# A nanobody on the helices of an Hpt domain

The surface this nanobody covers is built from neighbouring helices and their adjoining loops, with acidic side chains scattered around a hydrophobic patch. It belongs to an Hpt domain-containing protein from Aliiroseovarius. Every structure and binding verdict here comes from computation, not experiment.

Target sequence: MESTDHTALNDAIISIQAKYLRSLDQHLEHFSNLLTCIDTDQEAAHAIVKIKERAHRIYGLAGTIGLEQLGENAKQVEITAAKLDQATTKSRAQSEELASLVEGLLDYIKDLQHSYLGPSDLLP

Starting nanobody: QVQLVESGGGSVQAGGSLRLSCAASGSISSIRIVGWYRQAPGKQRELVAAIFRSGYIRYADFVKGRFTISRDNAKNTVYLQMNSLKPEDTAVYYCKASLPSDEGGGLFEHYWGQGTQVTVSS

Computed backbone of the complex, before any changes:
Amino acid sequence: MESTDHTALNDAIISIQAKYLRSLDQHLEHFSNLLTCIDTDQEAAHAIVKIKERAHRIYGLAGTIGLEQLGENAKQVEITAAKLDQATTKSRAQSEELASLVEGLLDYIKDLQHSYLGPSDLLP
Amino acid sequence: QVQLVESGGGSVQAGGSLRLSCAASGSISSIRIVGWYRQAPGKQRELVAAIFRSGYIRYADFVKGRFTISRDNAKNTVYLQMNSLKPEDTAVYYCKASLPSDEGGGLFEHYWGQGTQVTVSS
């Protein structure tokens, strides 16, 4: 009974995590669009705000469903984006830091999707 | 400053293949994002594919597995292998490099190549 109860609970948790990870395709698309379509300082400022907001949403849920490292990676993106959003001028080091953290988050999400989802759920 | 030179464009029949090259001055590994964009007559320029310094790759939805972006750091070159080409792929293809901004309020500084024509006949 105890073994069966743990198996059913684990299956439910894994199912919730898989559903959430599939929903992250939206965020992958939006983050990558924000980074690949910036041509002006105004577009960059808008992109930084959107990166902050989307990272906040990931942080707000990931930990509650047991994806702690995803939450921590998103938190670092949010914190860094918030600092840039408030900065009067942005240094090369600050721009590099945010871009690196966003790329790391994108790669980590793809790695989680590969680990948790079947091949039919992954993009080609 | 970064200079980009595209090559590999040309004319091909529908169903054919082309490989585009984007050679960069300096080390391509210092560039955060290299992207291929295209512009057909009367249309806005659109993303085709991008490769990030980390190796993360993004494709536009219309690619549908037909194109592959890749990078050769030793040659300072990013490639776009284009298979199963369709007449609607006819466009000028541009390479864009994005580097962290040195100054000001932007996130990136962007450098564009001059473009290479791809023509796909029915």

Numbering runs sequentially along each chain, without an antibody scheme. All substitutions are in the binder, and each trial is compared with the incumbent, the best design so far.

## CDR2 and the acidic side chains

What does R53->K/S54->K do? The predicted effect is positive, and the pair enters the incumbent. Binder position 53 trades a salt bridge with target E96 for a backbone hydrogen bond to target E103. Position 54 keeps its backbone bond and packing with E103, while its side chain switches from bonding target E103 and D107 to bonding S100. Extra positive charge may suit this acidic helix, though neither substitution is tested alone.

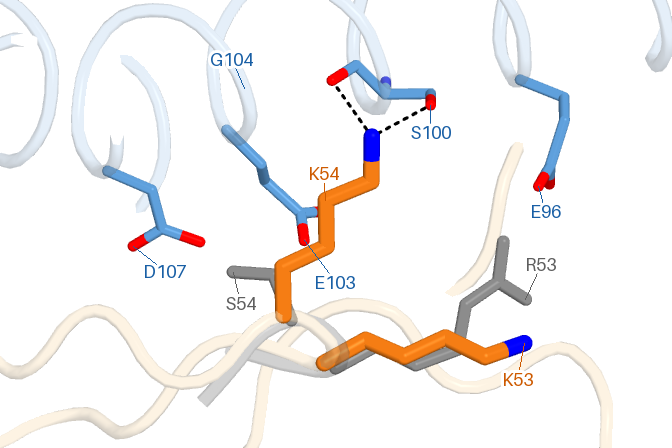
R53->K/S54->K near target E96, S100, E103 and D107, with old side chains gray, new ones orange and target residues blue. Each close-up shows one of several predicted models, with close polar atoms joined by dashes; the text counts only contacts that most of the models share.

How does R58->K fare? Its predicted effect is positive, so it is carried forward. Lysine keeps arginine's hydrogen bonds and packing with target S32 and N33 and adds a salt bridge to E29. The charge is unchanged, so the gain probably comes from placing it better.

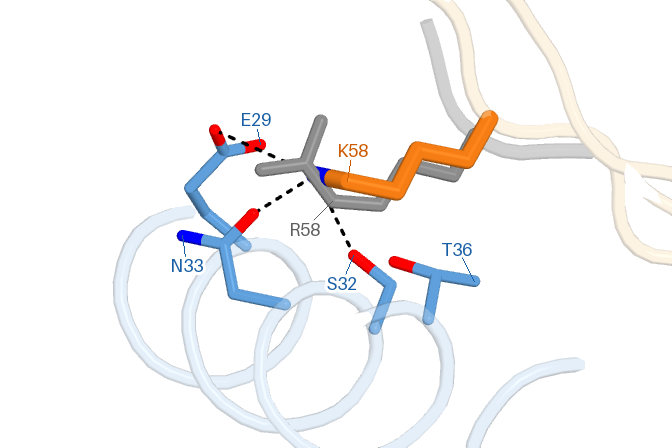
R58->K beside target E29, S32 and N33.

## Loop contacts around the hydrophobic patch

What follows from V34->I/S101->A? The prediction hardly moves, and the incumbent stays. Binder position 34, in CDR1, has no steady target contact with either side chain. In CDR3, A101 loses the backbone hydrogen bond that serine makes to target S95, which suggests that this bond is dispensable.

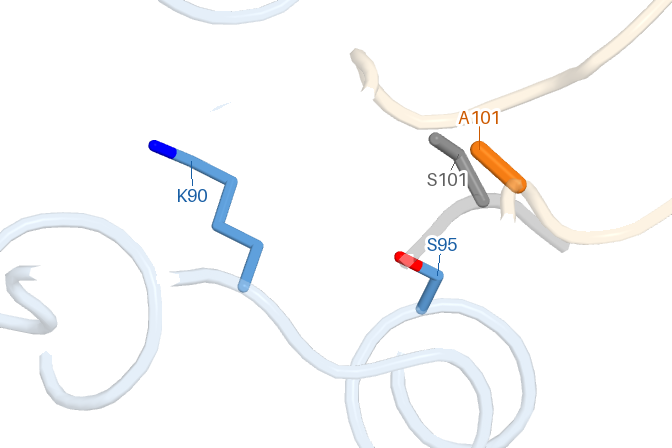
S101->A near target K90 and S95.

What about R32->P/Y56->T? The predicted effect is strongly negative, with no reliable pose for the complex. In the incumbent, binder R32 forms salt bridges with target E96 and E103, and Y56 rests against L106 and K110. Proline may distort CDR1, and threonine lacks the ring's reach, but their effects cannot be separated.

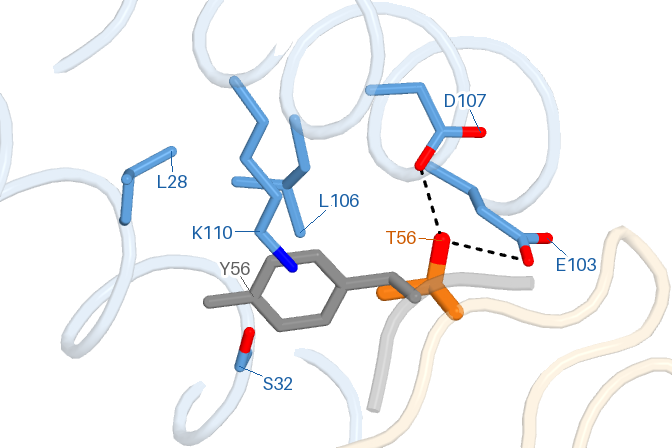
Y56->T with target E103, L106 and K110.

Does S101->T matter? The predicted effect is neutral, and serine stays. Both residues bond to target S95 through their backbone, so the extra methyl group apparently has little to do.

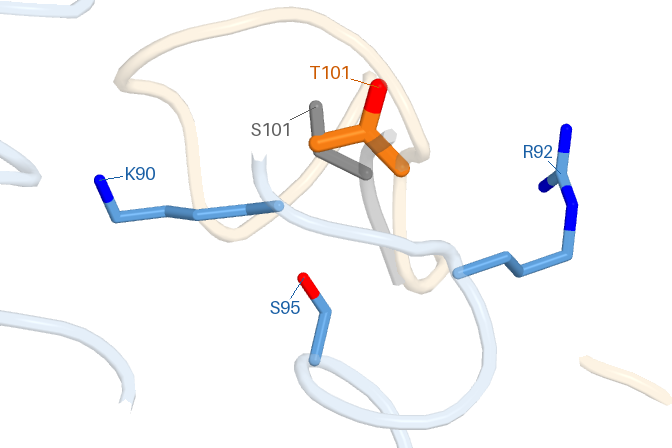
S101->T near target K90, R92 and S95.

How does L107->F compare? It is predicted to make little difference and is not kept. This CDR3 leucine lies against target S95 and L98, and phenylalanine also reaches I38, I48, L84 and A99. The patch has room for a ring, but the contacts do not explain why wider packing brings no gain.

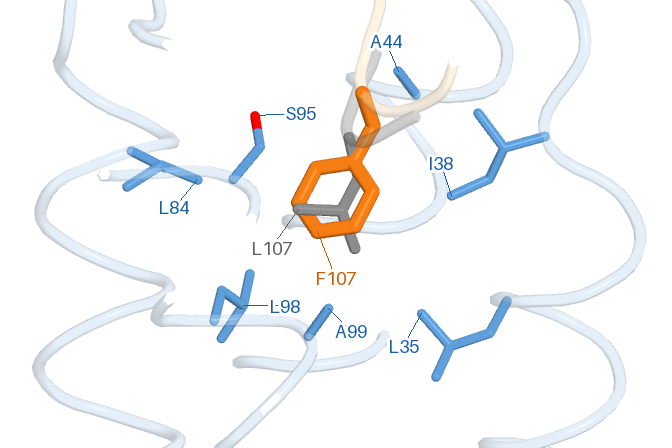
L107->F among target I38, L84, S95, L98 and A99.

And I33->A/L107->W? Here the predicted effect is large and negative. Tryptophan covers the same target residues as phenylalanine, plus A44, while alanine gives up binder I33's packing on target L35. The lost CDR1 contact, an oversized ring or both could be responsible.

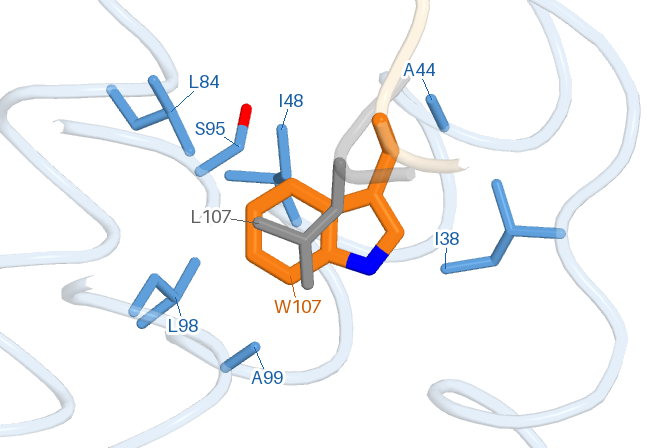
L107->W among target I38, A44, I48, L84 and L98.

What happens with I33->P? This substitution has a strongly negative predicted effect. Proline touches target T36 instead of L35, and binder L47 loses its own contact with T36. Like alanine, proline leaves L35, suggesting that isoleucine's reach matters, although backbone strain may contribute too.

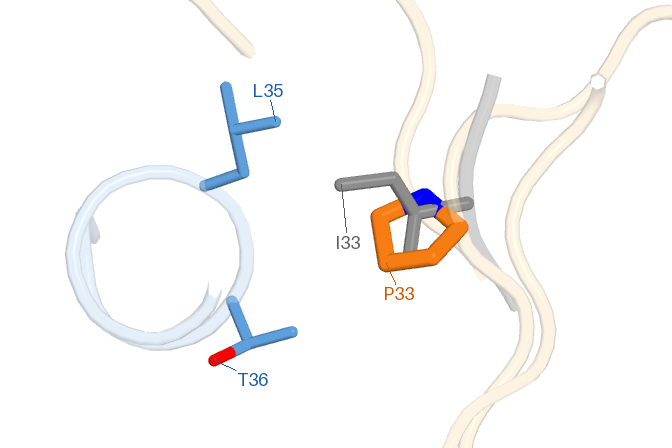
I33->P beside target L35 and T36.

What does Y56->I/F108->Y bring? The prediction turns sharply negative, and no convincing complex emerges. Isoleucine removes the ring that lies on target L106 and K110. Tyrosine adds a hydroxyl where binder F108, in CDR3, meets the nonpolar target residues L35 and A99. Either change could be costly.

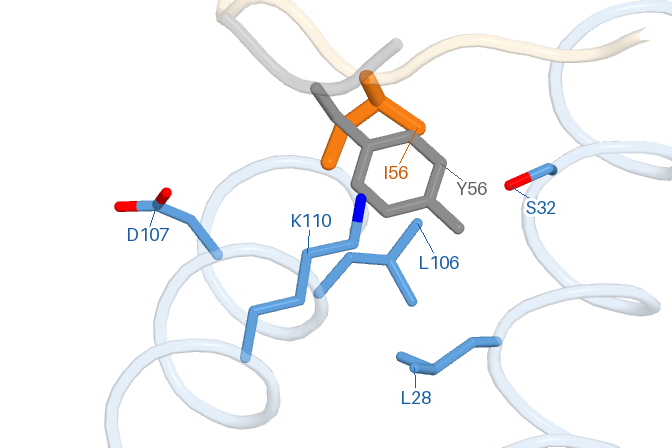
Y56->I near target L106, D107 and K110.

## The contact near target T36 and the flanking loops

What comes of A50->S? The predicted effect is negative. At the base of CDR2, both alanine and serine only graze target T36, but with serine, binder L47 loses its packing there. A hydroxyl may be awkward in this spot, though the direct contacts explain little.

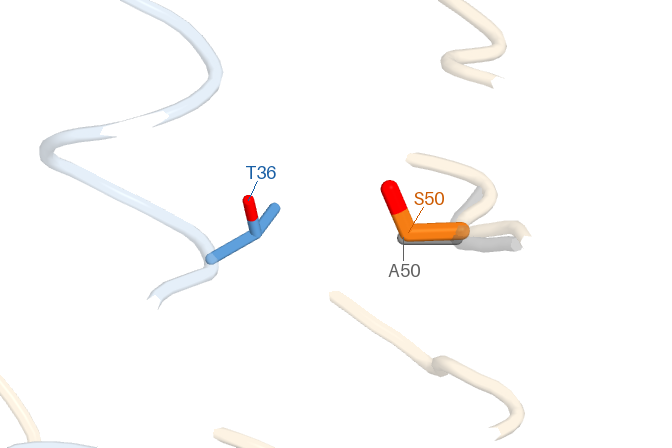
A50->S beside target T36.

How does Y56->Q/L107->I perform? A large negative effect is predicted. Glutamine still touches target L106 and K110 and adds a hydrogen bond to D107, while isoleucine keeps L98 and exchanges S95 for I48. Binder K54 and K58 also lose hydrogen bonds. The new polar contact evidently cannot offset the combined cost.

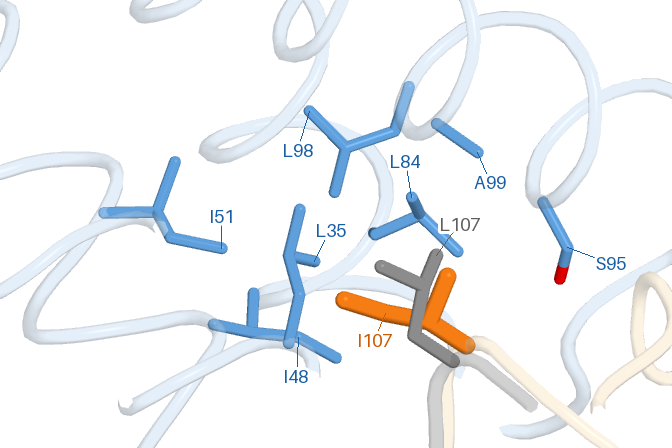
L107->I among target I48, S95 and L98.

What is the result of P100->E/D102->F/G104->L? For this CDR3 trio, the predicted effect is strongly negative. Glutamate loses proline's backbone bond to target R92 and puts a negative charge beside target E96. Phenylalanine replaces a salt bridge to R92 with packing alone, and leucine picks up target T89. Poorer charge matching is a plausible cause, as is an altered loop shape.

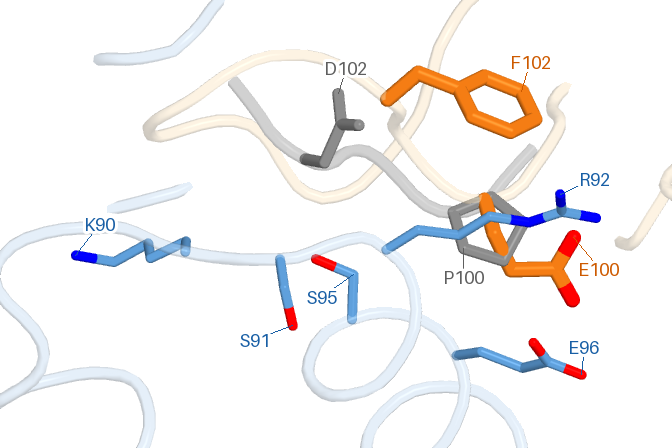
P100->E/D102->F near target S91, R92 and E96.

What does A50->V change? The predicted effect is negative by a wide margin. Valine packs against target T36, but binder L47 loses that contact and K58 loses its hydrogen bond to target S32. Serine and valine are both larger than alanine and both cost the L47 contact, so space here is probably tight.

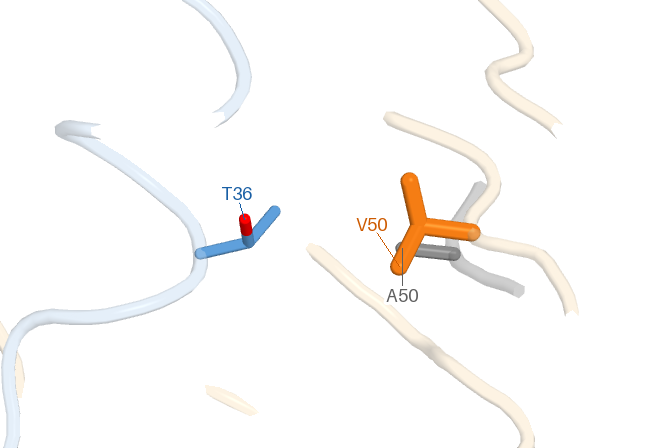
A50->V beside target T36.

## The rim of the interface

Does S101->Q shift anything? The predicted effect is negligible, and the incumbent stands. The backbone bond to target S95 survives, and neighbouring CDR3 residues gain bonds to the backbone of target K90 and R92 without an overall benefit. Position 101 again looks tolerant.

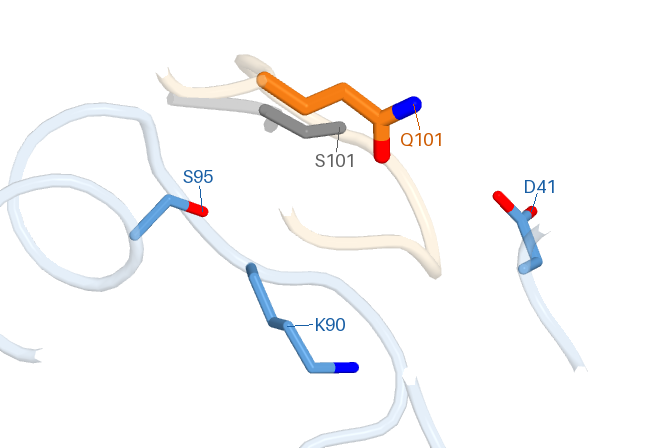
S101->Q near target D41, K90 and S95.

What do R32->L/S101->A/E103->D do together? Their predicted effect is positive, and all three join the incumbent. Leucine gives up arginine's salt bridges to target E96 and E103 and packs against E96 instead, while alanine loses the bond to target S95. Binder D103 leaves target K90 to lie against S91 and bond to the backbone of R92. Binder S30 and G55 also gain hydrogen bonds, to target R92 and E103 respectively. The loops may settle better overall, but no single substitution can take the credit.

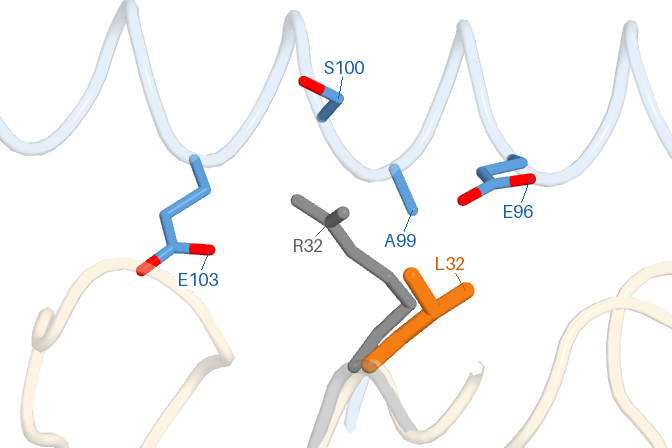
R32->L with target E96, A99, S100 and E103.

Where does K53->S/Y56->R lead? The predicted effect is heavily negative, and the binder finds no dependable pose. In the current incumbent, K53 forms a salt bridge with target E96, which serine cannot make. Arginine replaces the ring lying across target E103, L106 and K110, and may bring like charge near K110.

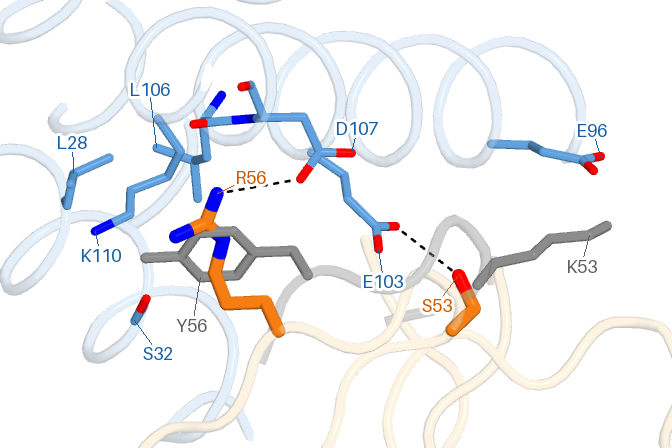
K53->S/Y56->R with target E96, E103, L106 and K110.

How does S30->N/F52->W/D102->L turn out? The predicted effect is strongly negative. In CDR1, asparagine touches target R92 without serine's hydrogen bond, and in CDR3, leucine removes the salt bridge to that same arginine. Tryptophan keeps binder F52's contacts with target S32, L35, T36 and E103 and adds V102 and L106. Losing R92's polar partners may outweigh the added packing, or the bigger ring may itself fit poorly.

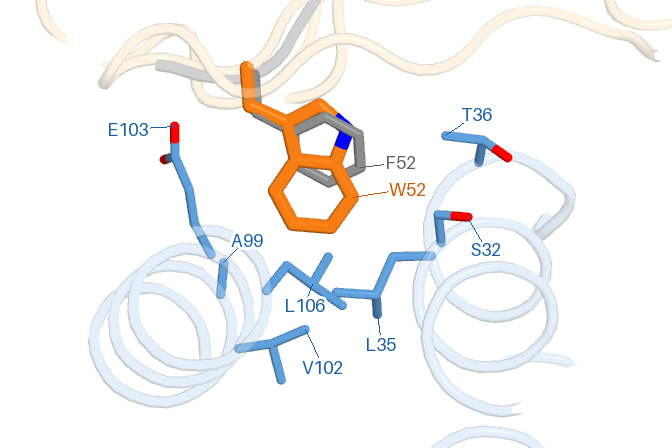
F52->W among target L35, T36, V102, E103 and L106.

## What this target wants

The best design overall carries R32->L/R53->K/S54->K/R58->K/S101->A/E103->D. It is predicted to be far better than the start, with a confidently modelled interface.

Final nanobody: QVQLVESGGGSVQAGGSLRLSCAASGSISSILIVGWYRQAPGKQRELVAAIFKKGYIKYADFVKGRFTISRDNAKNTVYLQMNSLKPEDTAVYYCKASLPADDGGGLFEHYWGQGTQVTVSS

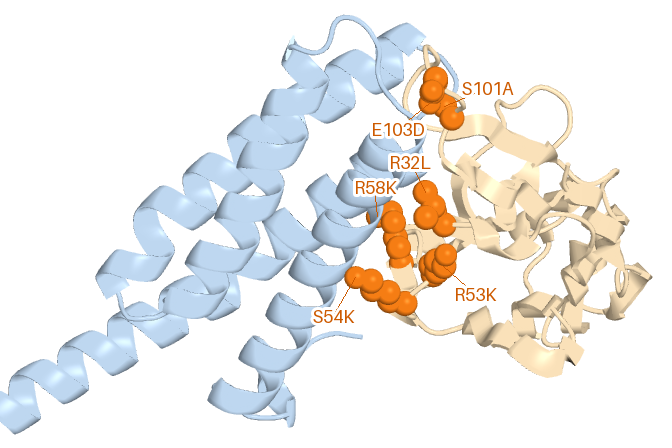
The final complex, with the target pale blue, the binder pale orange and side chains that differ from the start as orange spheres.

The predictions favor a hydrophobic centre, with binder I33, F52 and F108 on target L35, L47 on T36, and leucine or phenylalanine at binder position 107. Position 50 does best as a small alanine. Binder Y56 looks worth keeping beside target L106 and K110, since every design replacing it fares far worse, although each also carries another substitution.

Around that centre, the predictions favor matched charges: binder K58 facing target E29, K53 and K54 along the helix bearing target E96 and E103, and D102 facing target R92. Binder K96 pairs with target D39 but is never varied. Position 32 does not require a positive charge, and position 101 accepts several side chains.

The predictions argue against proline at binder position 33 and larger residues at position 50. Less certainly, they argue against placing an acid beside target E96 or removing R92's partners. Extra packing alone does not earn a better predicted result on this surface.